# A minibinder for an LprI family lysozyme inhibitor

The target was a lysozyme inhibitor LprI family protein from Pseudomonadaceae.

Target sequence: MKLLAILAVLALSPSTYASDYFENISGIEFSADSTEKCFNFDSLRTYNCIQHFYTESQEALERTFKRISSEVKRDNTLLTDSQEKWLAFRKSECKLRAASASAFQNPTAQGQLFFEACATELNNERVNKLNSIQLGCDSCLQ

Starting minibinder: QEPVFTDDEIVEIMFLLRGQKAVEAALANGETVTDPGYPDQPPEDAQEEVNAALEEVREKAEDAGEDPDEALAALQ

Folding the sequences together gives this model.
Amino acid sequence: MKLLAILAVLALSPSTYASDYFENISGIEFSADSTEKCFNFDSLRTYNCIQHFYTESQEALERTFKRISSEVKRDNTLLTDSQEKWLAFRKSECKLRAASASAFQNPTAQGQLFFEACATELNNERVNKLNSIQLGCDSCLQ
Amino acid sequence: QEPVFTDDEIVEIMFLLRGQKAVEAALANGETVTDPGYPDQPPEDAQEEVNAALEEVREKAEDAGEDPDEALAALQ
Repeated sequence: MKLLAILAVLALSPSTYASDYFENISGIEFSADSTEKCFNFDSLRTYNCIQHFYTESQEALERTFKRISSEVKRDNTLLTDSQEKWLAFRKSECKLRAASASAFQNPTAQGQLFFEACATELNNERVNKLNSIQLGCDSCLQ
Repeated sequence: QEPVFTDDEIVEIMFLLRGQKAVEAALANGETVTDPGYPDQPPEDAQEEVNAALEEVREKAEDAGEDPDEALAALQ
């Protein structure tokens, strides 16, 4: 009960407030609440589904980074360096996951879909990490 | 009528068209290309890569007897 309630709240909060993918084509409804479920469709629906989540996650990442950057009142070199290094990590990690899923073939259409599913997951994790940065010291992060 | 491209090819073309838009935006704004399908490189090099790939797509449409402009427009 307590653990399931906590997990339900966490699952609803981080994932559910991103809008679900929904499409209706000739009376057939396609819906997904995660990038993992996007891969249950044909290639065209998978593409649309992945684009929906990836785009939202990119916008969330950009919005969060801009907000945190504006809250740093002095030199933000540590923040920008961390973000640059993280972006390089995301690229390498998602290339690795996409290559694993597509027999190390970079970049087929399938590889790109797996890359962007991976990037969506990492974007959302990074948003949570950036939102957790403490700004409460007079000279910290400054 | 008959599909020129497989569903996987259509997805690849959709990525190319998105990449073309990202490259055009980067060139217009003096920024780097943000599309993850195009590696870190000058936007002029990314433009050459995208244009070459799209030319191959257009040639495939022509070889199948289709107007390339119509074939690409249908994939919106």

All structures and binding outcomes here were computed, and none was measured in an experiment.

## Helix 1 and the loop

The first candidate, Val11→Tyr + Met14→Ile, produced far weaker predicted binding than the starting design, which remained the baseline. In binder helix 1, Val11 had nestled against the target's Ser43, Leu44 and Tyr47, and Met14 had also rested on Tyr47. The variant could not be placed reliably. Tyrosine may have been too bulky, but this pair did not separate the two mutations.

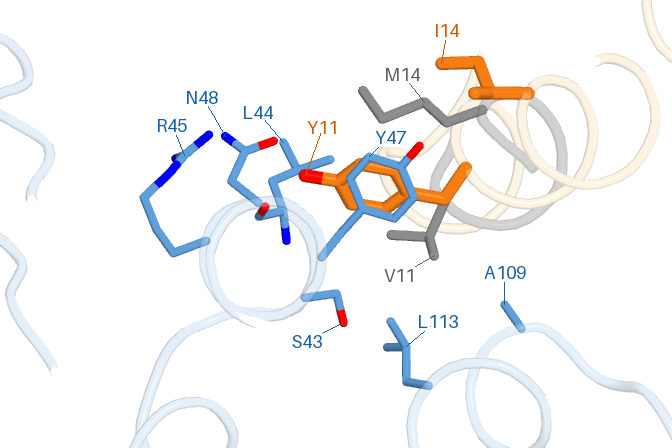
Val11→Tyr + Met14→Ile laid onto the earlier pose near target Ser43, Leu44 and Tyr47, with old side chains gray, new ones orange and target residues blue. Only one of the repeated predictions is pictured each time, with dashes for its possible hydrogen bonds; only those that persist from model to model count as bonds in the text.

All told, the Glu12→Leu + Phe15→Ala variant was predicted to bind far more weakly. On helix 1, Glu12 had only grazed target Ala109, whereas Phe15 had lain against target Tyr47, Gln112 and Leu113. No dependable pose emerged. Removing the aromatic ring seemed the likelier cause, though it was not isolated.

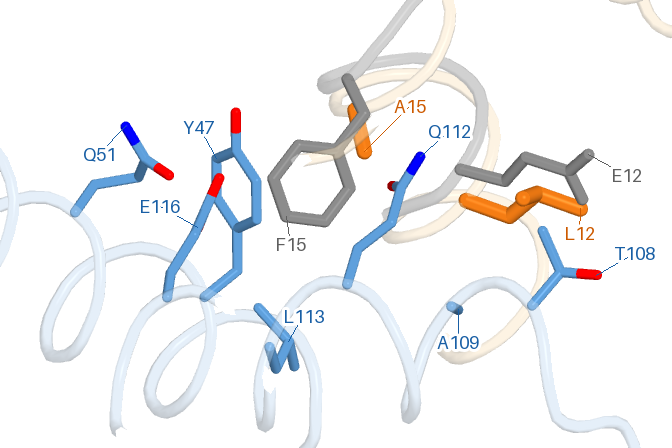
Glu12→Leu + Phe15→Ala, with target Tyr47, Ala109, Gln112 and Leu113.

The model estimated that Asp40→Glu greatly diminished binding. Asp40, in the binder's loop, had formed a salt bridge with target Lys91, and the variant had no clear placement. Glutamate kept the charge but added a methylene, suggesting that side-chain length mattered here.

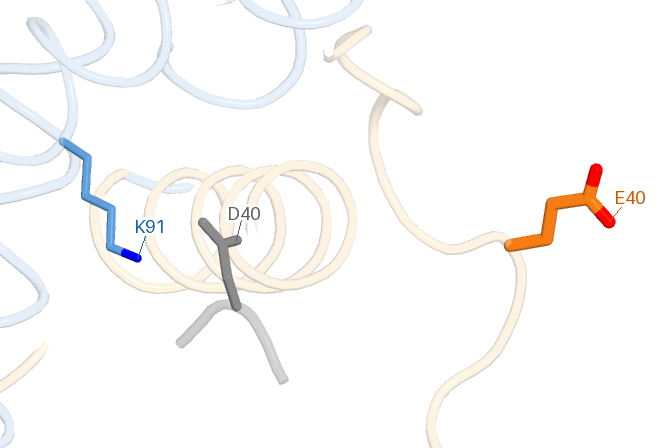
Asp40→Glu laid onto the earlier pose, beside target Lys91.

With Asp7→Ser, the binder was expected to grip the target far worse. Asp7 of helix 1 had touched target Leu44 while lying near the like charge of target Asp42. Serine removed that possible repulsion, yet the pose became uncertain. The contacts did not readily explain so large a loss.

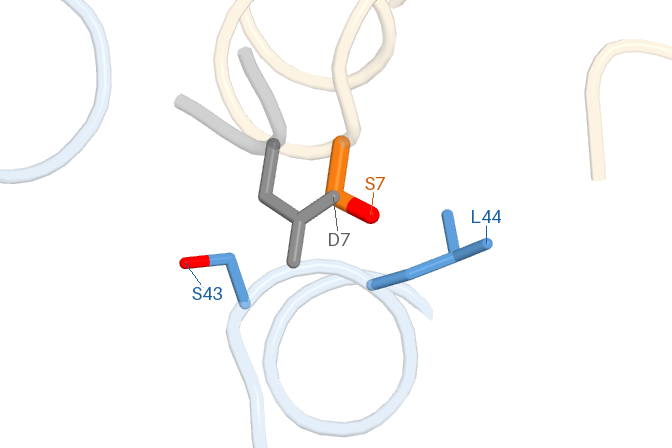
Asp7→Ser, with target Ser43 and Leu44.

Gly37→Leu left the predicted hold about as it was, and was not kept. The loop glycine had scarcely reached target Gln112. Leucine lay against it, but a hydrocarbon beside a polar amide apparently offered little.

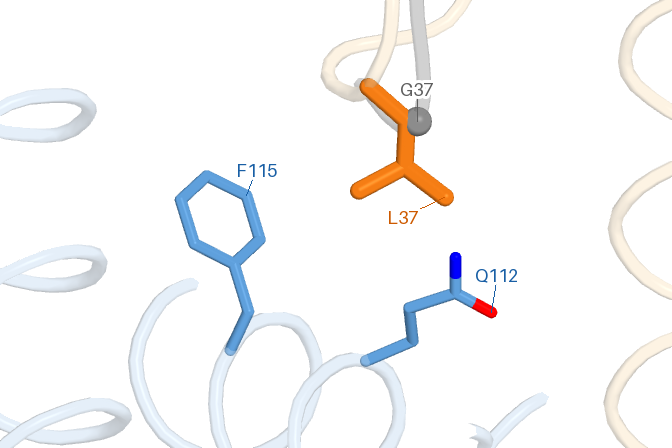
Gly37→Leu, with target Gln112 and Phe115.

Binding was computed for Phe15→Asn, which hurt it severely. A small polar amide replaced the ring that had met target Tyr47, Gln112 and Leu113, and no trustworthy complex resulted. This single mutation suggested a need for a broad hydrophobic surface at binder position 15.

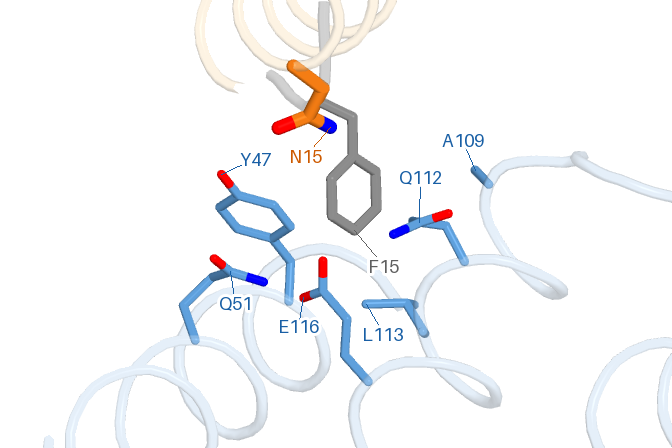
Phe15→Asn laid onto the earlier pose, among target Tyr47, Gln112 and Leu113.

What Pro39→Ser produced was tighter predicted binding, and this candidate became the baseline. Like proline, serine only brushed target Lys91, but neighboring binder Asp40 gained a salt bridge to target Lys95. Removing proline's backbone constraint may have let the loop present that aspartate better.

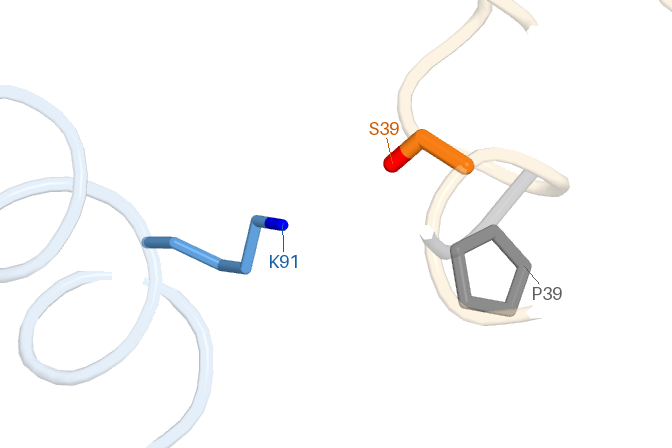
Pro39→Ser, with target Lys91.

## Around target Ser43, Leu44 and Tyr47

Overall, the Met14→Lys + Thr34→Asp variant was predicted to bind more strongly, and both mutations joined Ser39 in the baseline. Lys14 leaned on target Tyr47 as methionine had, plausibly through its hydrocarbon stem. Binder loop position 34 made no lasting target contact before or after, and binder Glu12 lost its light touch on target Ala109. These contacts did not explain the gain, and neither mutation could be credited alone.

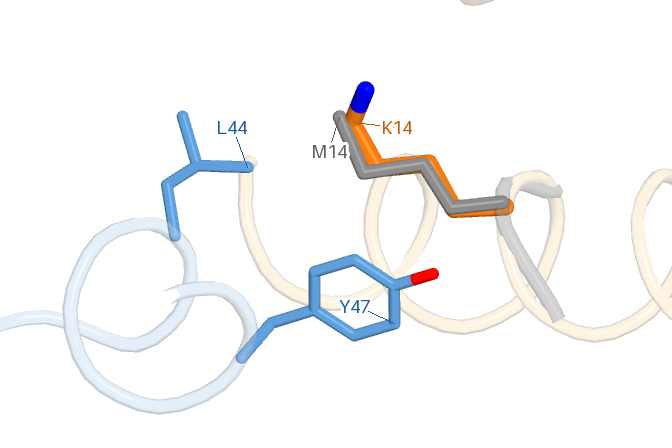
Met14→Lys, with target Leu44 and Tyr47.

By the model's estimate, Asp8→Ile sharply diminished binding. Asp8 of helix 1 had hydrogen-bonded to target Ser43, which an isoleucine side chain cannot do. Ile8 instead met target Ala109 in a shifted pose. Binder Phe15 gained contact with target Glu116, and binder Tyr38 with target Ala98 and Gly111. However, binder Arg18 lost its hydrogen bond to target Gln51, and binder Pro36 left target Phe115. The aspartate may therefore have helped keep the interface in register.

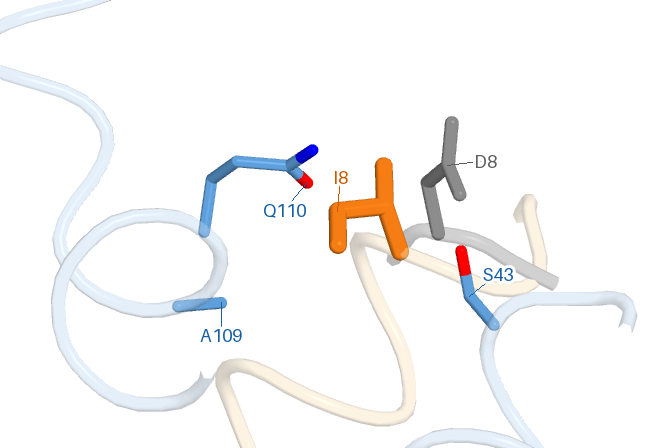
Asp8→Ile, with target Ser43, Ala109 and Gln110.

With Asp7→Ala + Asp8→Ile, the modelled grip was far worse. The aspartates that had met target Leu44 and Ser43 were gone, and the binder found no convincing position. This agreed with the earlier single mutations at both sites.

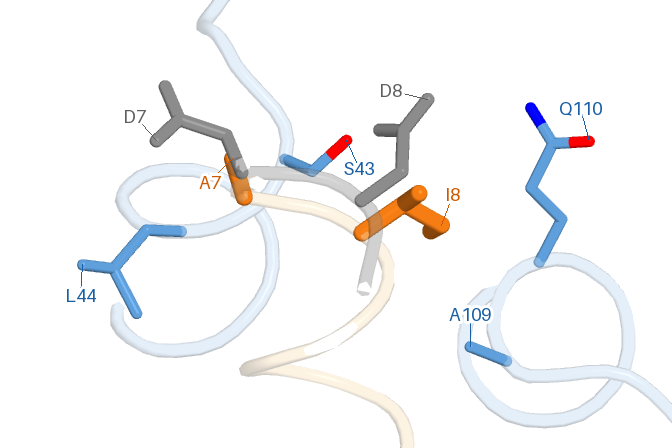
Asp7→Ala + Asp8→Ile, with target Ser43, Leu44 and Ala109.

## Around target Gln112

Gly37→Arg left the predicted hold tighter and was carried into the baseline. Arginine hydrogen-bonded to target Gln112, which glycine had hardly touched. Binder Pro36 also gained contact with that glutamine, and binder Phe15 with target Glu116. Since leucine had made no real difference here, a long polar side chain seemed to suit the site better than bulk alone.

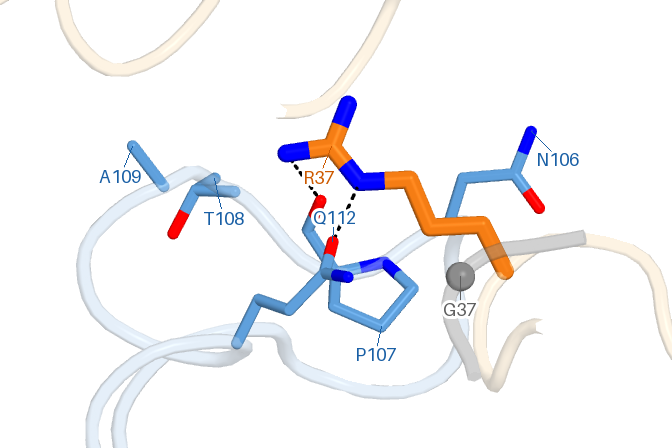
Gly37→Arg, with target Pro107, Thr108 and Gln112.

Binding was modelled for Phe15→Leu + Arg37→Asn, which hurt it badly. Leu15 still met target Tyr47, Ala109 and Gln112 but no longer reached Leu113 or Glu116. The shorter Asn37 touched target Gln112 without a hydrogen bond, and binder Glu12 lost the hydrogen bond it made in the baseline to the backbone of target Ala109. Reduced reach at either mutated site could have been responsible.

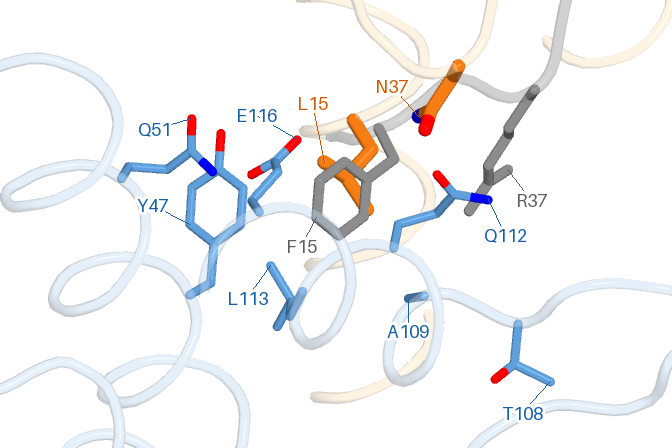
Phe15→Leu + Arg37→Asn, with target Tyr47, Gln112, Leu113 and Glu116.

Glu12→Tyr + Phe15→Ile produced weaker predicted binding. Tyr12 lay against target Ala109 instead of hydrogen-bonding to its backbone. Ile15 kept most of the ring's partners, including target Leu113, but lost Glu116, while binder Arg37 lost its bond to target Gln112. The retained hydrophobic contact may have limited the damage, though the mutations were not separated.

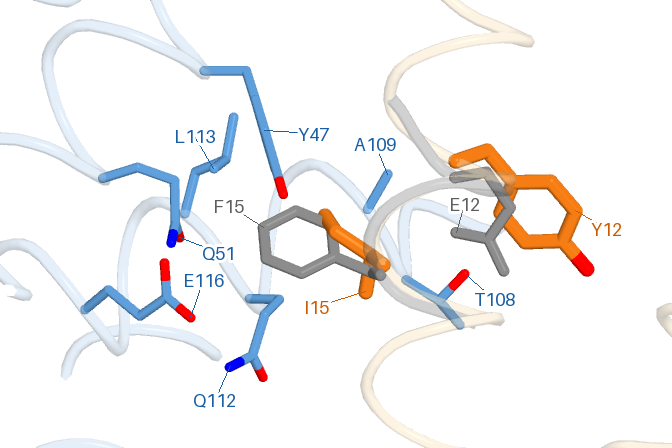
Glu12→Tyr + Phe15→Ile, with target Ala109, Gln112, Leu113 and Glu116.

All told, the Asp8→Tyr + Pro36→Asn variant was expected to bind far more weakly. Tyr8 traded the bond to target Ser43 for contact with Ala109 and Gln110. Pro36 had rested on target Gln112 and Phe115, with a backbone hydrogen bond to Lys95, whereas Asn36 bonded to target Arg90.

The pose moved, as it had with Asp8→Ile. Binder Asp35 replaced Asp40 as the partner of target Lys91, and binder Glu12 and Arg37 lost their hydrogen bonds. New contacts, such as binder Tyr38 against target Ala98, apparently did not compensate.

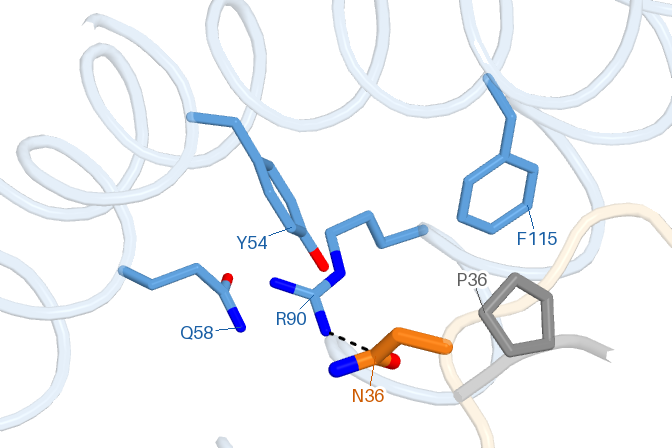
Pro36→Asn, with the old binder laid onto the new pose near target Tyr54, Arg90 and Phe115.

## Along target Tyr47 and Gln51

The model estimated that Arg18→Lys did not appreciably change binding, so arginine stayed. At this helix 1 position, lysine preserved the hydrogen bond to target Gln51 and the salt bridge to target Glu116, and also lay against the glutamine. One long cation seemingly stood in for another.

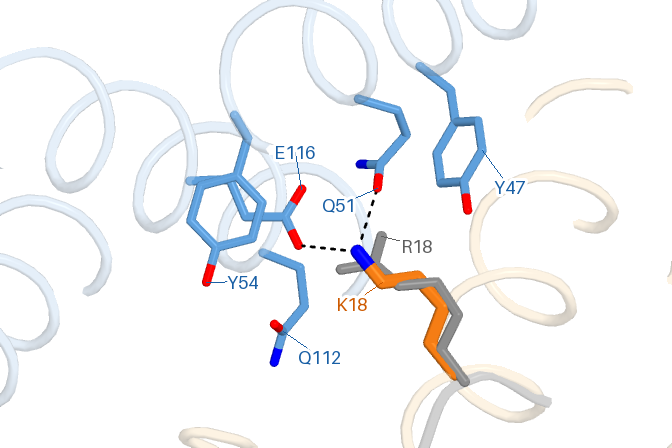
Arg18→Lys, with target Gln51 and Glu116.

With Val11→Tyr alone, the binder was predicted to grip far worse. Valine's fit against target Ser43, Leu44 and Tyr47 gave way to an unresolved pose. Tyrosine was thus damaging without Met14→Ile, probably because the space was too small for its ring.

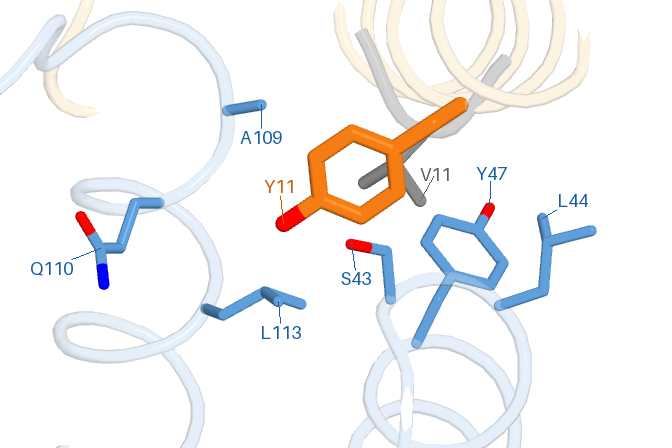
Val11→Tyr, with target Ser43, Leu44 and Tyr47.

Arg18→Gln left the computed hold much as it was, and was not adopted. Glutamine gave up the salt bridge to target Glu116 but hydrogen-bonded to target Tyr47 and Gln51. Binder Glu12 gained packing against target Ala109, while binder Arg37 lost its bond to target Gln112. The lost interactions were apparently either dispensable or offset by the new ones.

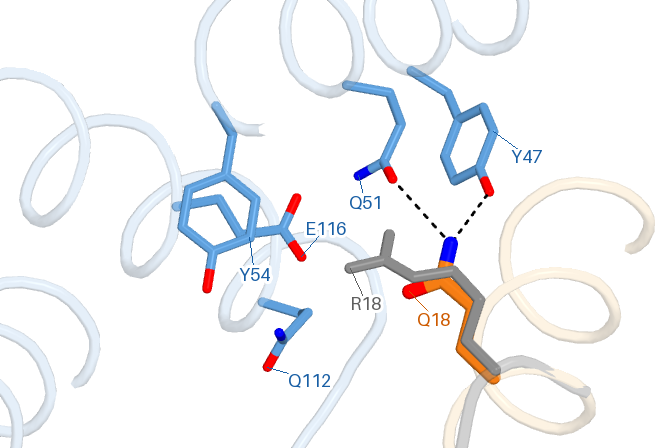
Arg18→Gln, with target Tyr47, Gln51 and Glu116.

## The whole interface

The best design carried Met14→Lys + Thr34→Asp + Gly37→Arg + Pro39→Ser. It was predicted to bind far better than the starting design, through a confidently modelled interface.

Final minibinder: QEPVFTDDEIVEIKFLLRGQKAVEAALANGETVDDPRYSDQPPEDAQEEVNAALEEVREKAEDAGEDPDEALAALQ

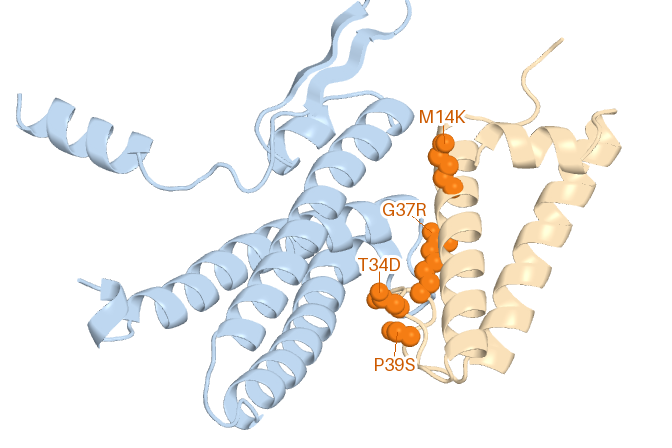
The final complex, with the target pale blue, the binder pale orange and side chains that differ from the start as orange spheres.

On binder helix 1, the predictions favored a compact Val11 against target Ser43, Leu44 and Tyr47, and an aromatic Phe15 spanning target Tyr47, Leu113 and their neighbors. They also favored keeping the binder's Asp7 and hydrogen-bonding Asp8. Binder position 18 accepted arginine, lysine or glutamine, each of which bonded to target Gln51. Binder Lys14 and Asp34 were supported only as a pair, and Glu12 was never changed alone.

In the binder's loop, the predictions favored a long polar arginine at 37 toward target Gln112, serine over proline at 39, and a short aspartate at 40 facing target Lys91 and Lys95. Binder Pro36 against target Phe115 also seemed worth keeping, though its role was not isolated. The changes to avoid were a bulky ring at binder position 11, a smaller side chain at 15, a longer acid at 40, and the loss of either aspartate at 7 or 8.